The binder covers a broad face of a DUF7479 domain-containing protein from Clostridium, running across β-strands and loops and onto neighbouring helices. Much of this surface is nonpolar, with charged side chains around it. The binder is a largely helical miniprotein of 92 residues.

Target: MKVICEECKKDFQATNDMIKVNYLGSMKTEVTYNCPNCGQKFIVGVMSTKARKLKRAMEKLRIVIDEKLRKGYKECNEQKVVKDLGDQLLAEMNKYSRGDK

Starting binder: DEEEEEEDEEEEVEIDKKKLKKFFPKMLKSEIKKILLKIIKALANIMPKSEQKKIEKAIKKNEPLPADLVMKFLFYAYMVYDEDFFEFILNN

Every structure and every effect on binding described here is computed, not measured. Each mutant is made from, and compared with, the best design so far, called the template. All substitutions are in the binder.

The first mutant combines I46K and V70A. Ile46 lies in a loop against target Asn94, and Val70, in the fourth helix, rests on target Met1 and Val3. Carrying both, the binder is predicted to attach less firmly. No reliable pose emerges. Each substitution gives up nonpolar surface, but their effects cannot be separated.

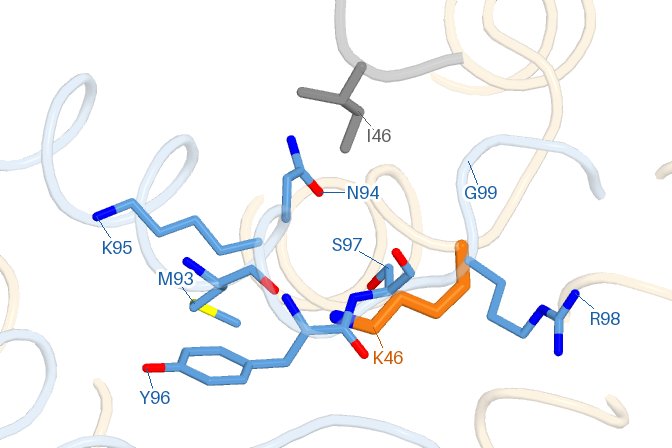
I46K near target Met93, Asn94 and Ser97, with the mutant laid onto the earlier pose, the old side chain gray, the new one orange and target residues blue. In every panel, a dashed line is a polar contact in that particular model; the discussion ignores those that don't recur across predictions.

A67D, F75V and V80F all fall in the fourth helix. Ala67 fits against target Val3, Phe12 and Tyr33 and bonds backbone to backbone with Ile4. Phe75 spans target Val31, Val44, Gly45, Met47 and Met93, while Val80 meets Leu90 and Arg62. This mutant's predicted grip is looser than before, and its placement is uncertain. A charge in a snug nonpolar site or the loss of a well-surrounded ring could be responsible, though neither is tested alone.

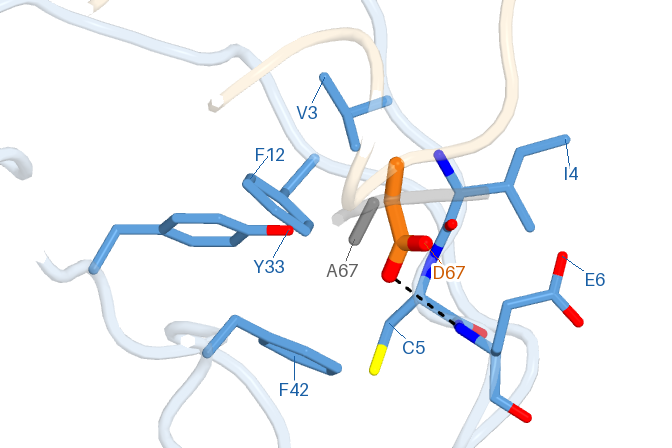
A67D among target Val3, Ile4, Phe12 and Tyr33.

M79A shortens a side chain of the same helix that reaches target Met47, Lys55, Leu89 and Met93. Set against the template, the mutant shows inferior predicted binding, with no dependable pose. Methionine links a target strand to its helices here, and a methyl group probably leaves that space unfilled.

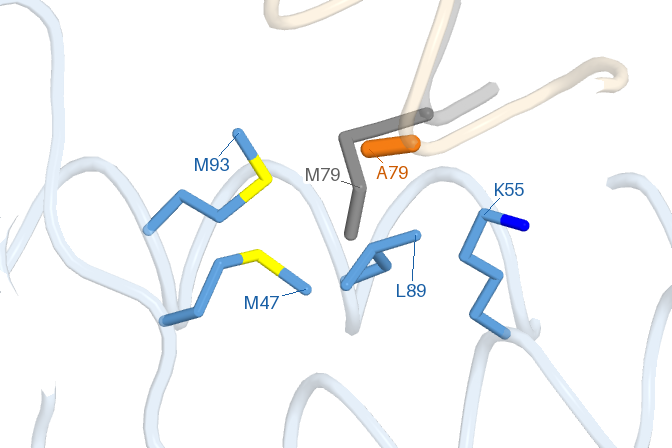
M79A with target Met47, Lys55, Leu89 and Met93.

L36V trims a second-helix residue that touches target Met1. All told, the mutant is expected to bind about the same. Valine makes no lasting contact, so this one appears dispensable. Elsewhere, binder Leu28 picks up target Thr15 and binder Phe75 loses Met47.

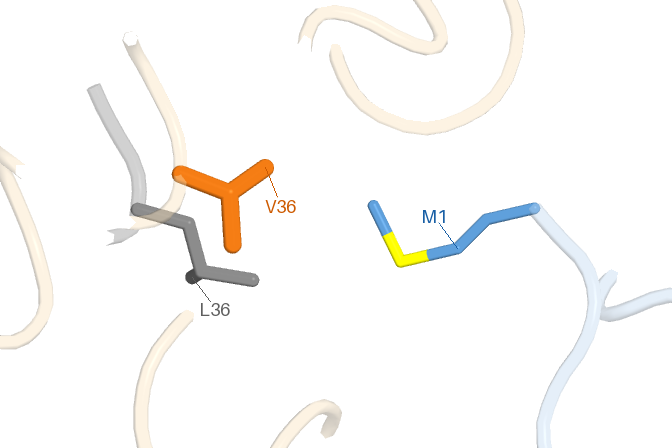
L36V beside target Met1.

E9F is paired with Y76S. Glu9, in the first helix, touches target Met27, and Tyr76, in the fourth, lies on target Leu90 and Met93 and hydrogen-bonds to Asn94. Once both are in the sequence, predicted affinity is essentially unchanged. Phe9 spreads over target Tyr23, Met27, Lys28, Thr29 and Arg52, while Ser76 scarcely reaches the leucine and methionine. A gain may be cancelling a loss.

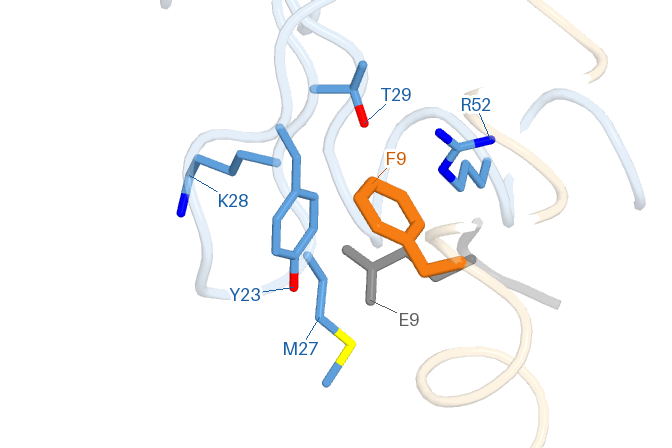
E9F with target Tyr23, Met27, Lys28, Thr29 and Arg52.

I46T returns to the loop residue beside target Asn94. Carrying it, the binder is predicted to attach about as firmly. Threonine settles against target Leu90 instead, and binder Met71 gains target Ile19. The site seems to accept a smaller, partly polar branched residue.

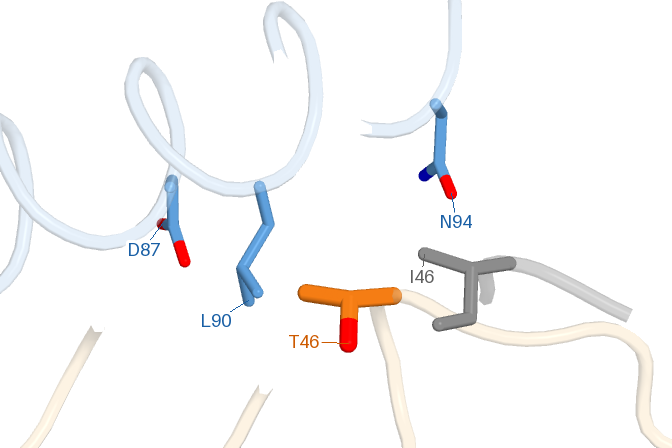
I46T near target Asp87, Leu90 and Asn94.

K17A removes a long, charged side chain that leans from the first helix onto target Val21. The mutant's predicted grip is tighter than before, and it becomes the template. Alanine keeps the valine contact, and binder Tyr78 gains a backbone hydrogen bond to target Lys55. Alanine favors helices and spares a nonpolar patch a nearby charge, which may explain the gain.

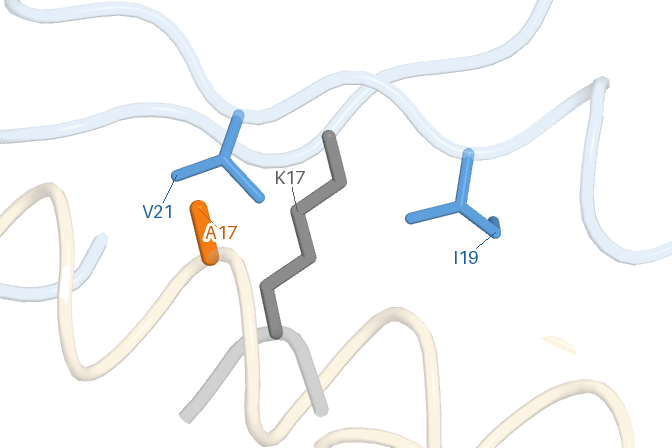
K17A facing target Ile19 and Val21.

V13L, Y76A and Y78M come together. Val13, in the first helix, touches target Tyr23 and Thr29; Tyr76 covers target Leu90 and Met93; and Tyr78 lies against target Lys55. Beside the template, the mutant's computed binding is inferior. Leu13 trades Tyr23 for Arg52, Ala76 only grazes its neighbours, and Met78 has no regular partner. Removing both rings plausibly thins the packing on the target's helices.

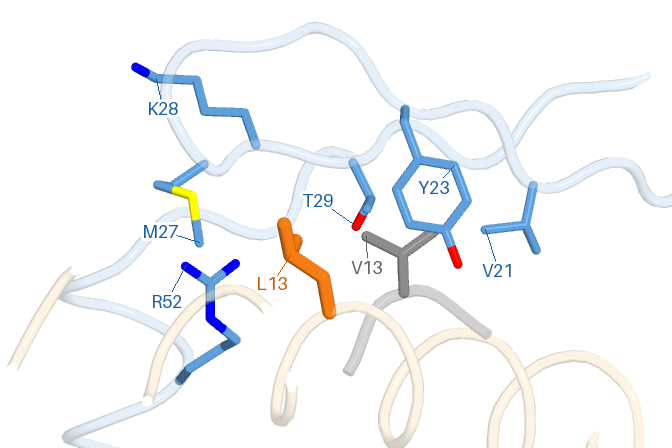
V13L with target Tyr23, Thr29 and Arg52.

L65Y accompanies K72H. Leu65, in the loop before the fourth helix, touches target Met1 and pairs its backbone with Ile4, while Lys72 hydrogen-bonds to target Ser97. All told, the mutant is predicted to bind far more weakly, and it cannot be placed with confidence. Tyrosine may crowd the backbone pairing, or histidine may fall short of the serine.

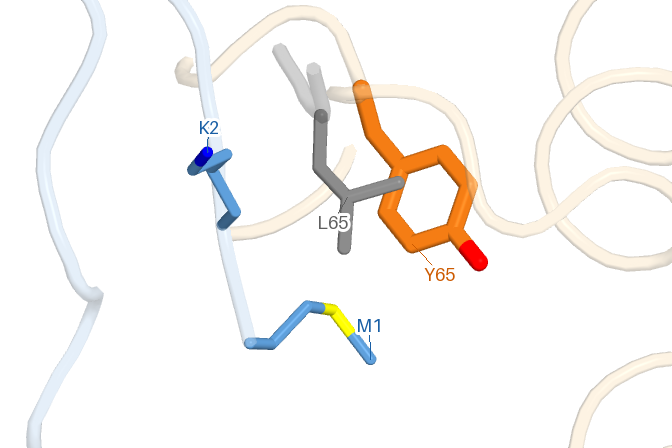
L65Y beside target Met1 and Lys2.

E2Q alters a residue with no regular target partner, and L28F enlarges a first-helix residue touching target Ala14. Once both are in the sequence, predicted affinity is higher, and both pass into the template. Gln2 stays free, whereas Phe28 reaches target Met1, Ala14, Thr15 and Ile19. The ring's wider coverage is the likelier cause.

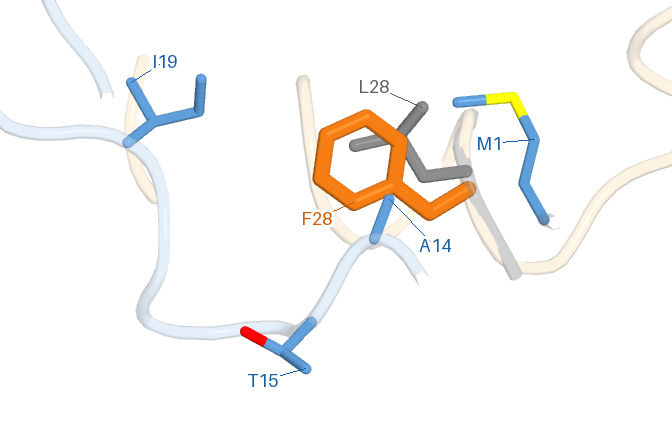
L28F among target Met1, Ala14, Thr15 and Ile19.

E12Q neutralizes a first-helix residue that now only brushes target Arg52 and Arg56. Carrying it, the binder should attach about as firmly, by prediction. Glutamine remains just as marginal, suggesting that the charge contributes little in this template.

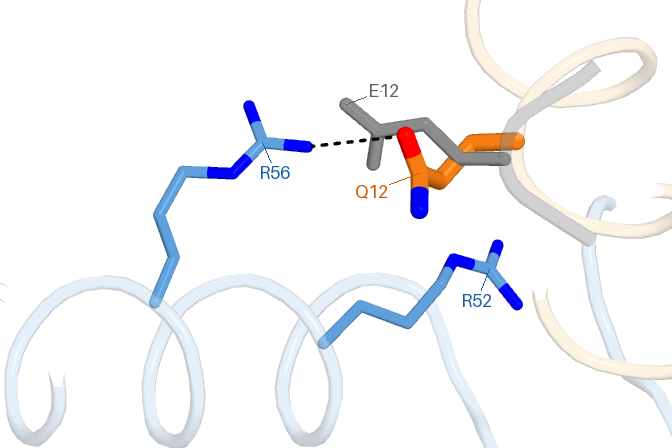
E12Q near target Arg52 and Arg56.

P25Y, L65E and F75E form the next mutant. Pro25, in the first helix, touches target Asn16; Leu65 pairs its backbone with target Lys2 and Ile4; and Phe75 sits among target Val31, Val44 to Met47, and Met93. The predicted grip is far looser than before, with no credible pose. Burying a carboxylate in place of Phe75 should be costly, although the other substitutions may share the blame.

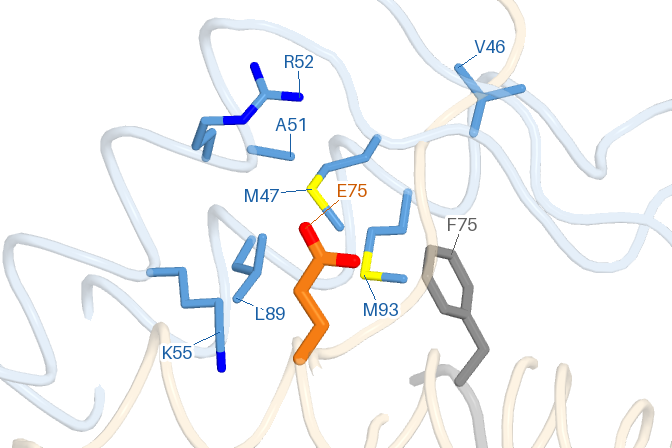
F75E, laid onto the earlier pose, with target Val46, Met47, Leu89 and Met93.

V80F is now made alone, where valine touches target Leu90 and forms a backbone hydrogen bond to Arg62. Set against the template, the mutant shows superior predicted binding and replaces it. Phenylalanine keeps that bond and extends across target Gly86, Leu89, Leu90 and Met93, probably using the room that glycine leaves on the helix. Its earlier appearance with A67D and F75V shows how companions can mask a useful substitution.

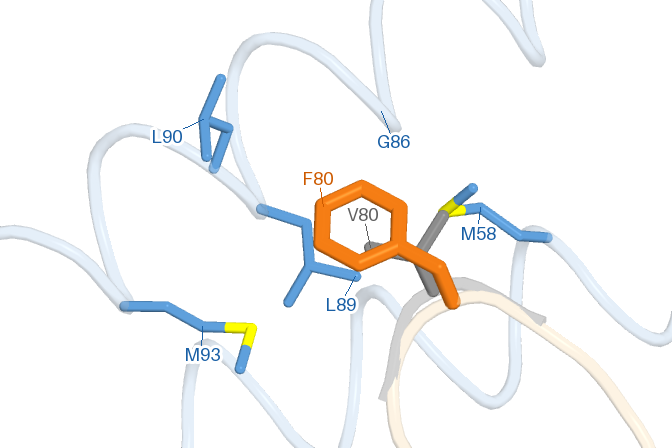
V80F against target Gly86, Leu89, Leu90 and Met93.

V13I, D16E and D68H alter the first and fourth helices. Val13 touches target Tyr23 and Met27, and Asp16 meets target Met47 and forms salt bridges with Arg52 and Arg56. Asp68 has a backbone hydrogen bond to target Tyr33 but sits near the like charge of Glu6. All told, the mutant is predicted to bind more strongly, and all three are retained. Ile13 adds target Thr29, to which Glu16 hydrogen-bonds while keeping the Arg52 bridge. His68 lies on target Phe42 and hydrogen-bonds to Glu6 and the Ile43 backbone. Relieved repulsion and longer reach may both contribute.

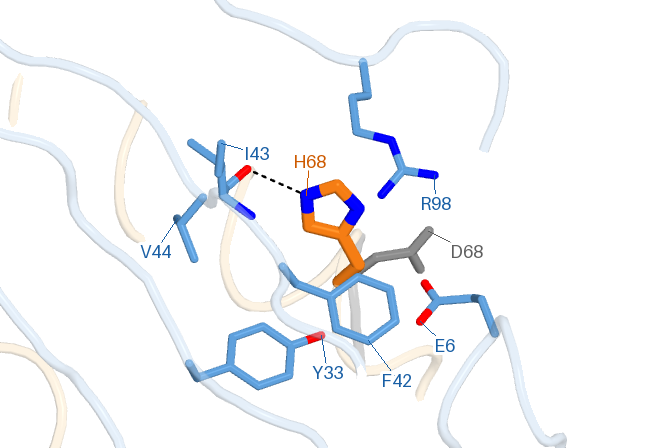
D68H with target Glu6, Tyr33, Phe42 and Ile43.

E16D is combined with Y76R and Y81I. Glu16 holds target Thr29, Met47 and Arg52; Tyr76 meets target Leu90, Met93 and Asn94; and loop residue Tyr81 makes a backbone hydrogen bond to target Lys55. Once these are in the sequence, predicted affinity is lower. Asp16 loses Thr29 and bridges to Arg56 instead of Arg52, Arg76 gains a bond to Ser97 but leaves Leu90, and Ile81 hardly reaches Lys55. The new polar contacts apparently fail to repay the losses.

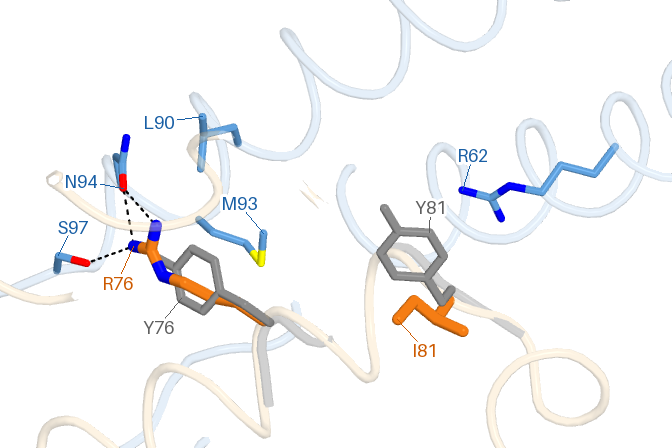
Y76R and Y81I with target Arg62, Leu90, Met93, Asn94 and Ser97.

K34D and S50K, in the second and third helices, change residues without regular target contacts, and Y76R again replaces the ring on target Leu90 and Met93. Carrying these, the binder is predicted to attach far less firmly. Asp34 and Lys50 stay clear of the target, and Arg76 again exchanges Leu90 for Ser97. That exchange may hurt, but the contacts do not explain the size of the drop.

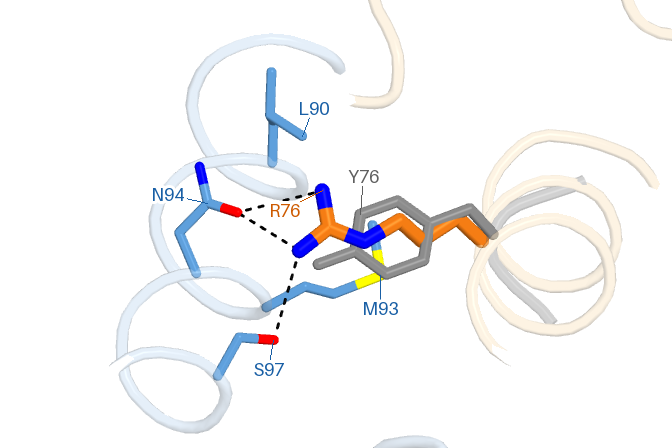
Y76R with target Leu90, Met93, Asn94 and Ser97.

N45D places a charge on a loop residue that does not normally touch the target. The predicted grip is no tighter or looser than before. Aspartate likewise finds no partner, which probably accounts for the tolerance.

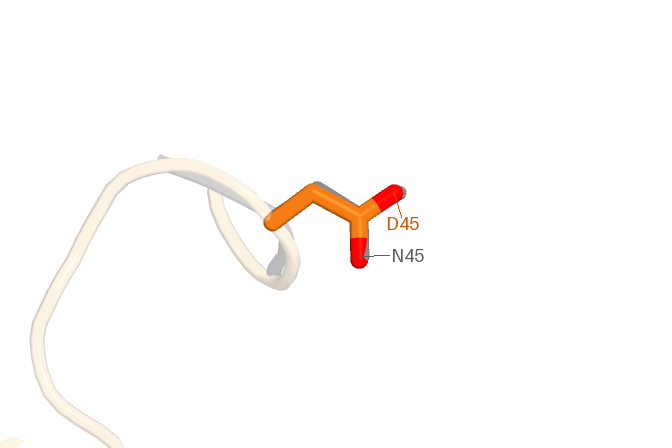
N45D, with no target residue close enough to be drawn.

Q2E restores the original glutamate at a position free of lasting target contacts. Set against the template, its computed binding is indistinguishable. Glu2 also stays free, supporting L28F as the source of the earlier gain.

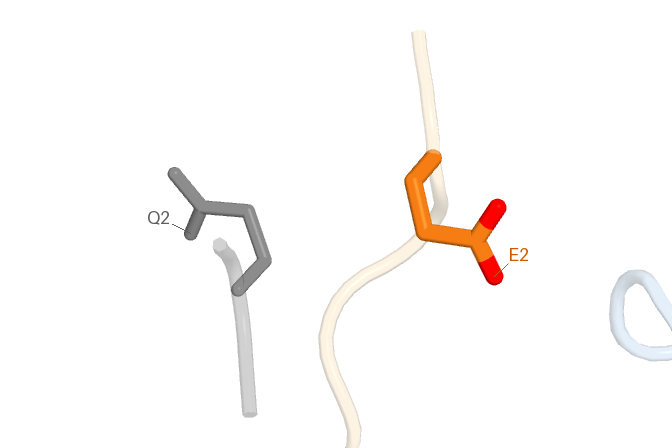
Q2E, with the old binder laid onto the new pose and no target residue near enough to show.

The best design is the standing template, which carries E2Q, V13I, D16E, K17A, L28F, D68H and V80F. Its interface is confidently modelled, and its predicted binding is far stronger than that of the starting binder.

Final binder: DQEEEEEDEEEEIEIEAKKLKKFFPKMFKSEIKKILLKIIKALANIMPKSEQKKIEKAIKKNEPLPAHLVMKFLFYAYMFYDEDFFEFILNN

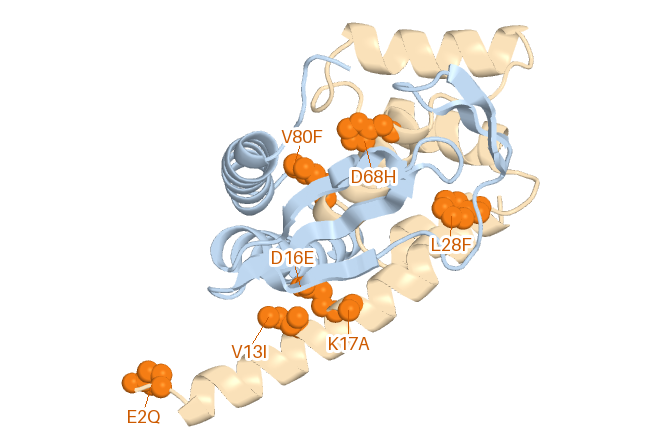
The whole final complex, with the target pale blue, the binder pale orange and side chains that differ from the start as orange spheres.

The predictions favor a binder whose fourth helix lays large nonpolar side chains across the target's strands and helices. Met79 and Phe80, both against target Leu89 and Met93, have the most direct support. Phe75 and Tyr76 look worth keeping, though neither is changed alone. At the target's N-terminal strand, the favored arrangement has Leu65 and a small Ala67 pairing their backbones with the target, and histidine rather than an acid at binder position 68, near target Glu6.

On the first helix, the predictions favor alanine at 17 and phenylalanine at 28, with Ile13 and Glu16 supported as part of a group. Binder positions 2, 12, 36, 45 and 46 tolerate modest changes. What they suggest avoiding is shrinking the central nonpolar side chains, putting charges into the sites of Ala67 or Phe75, and trading aromatic packing for extra polar contacts.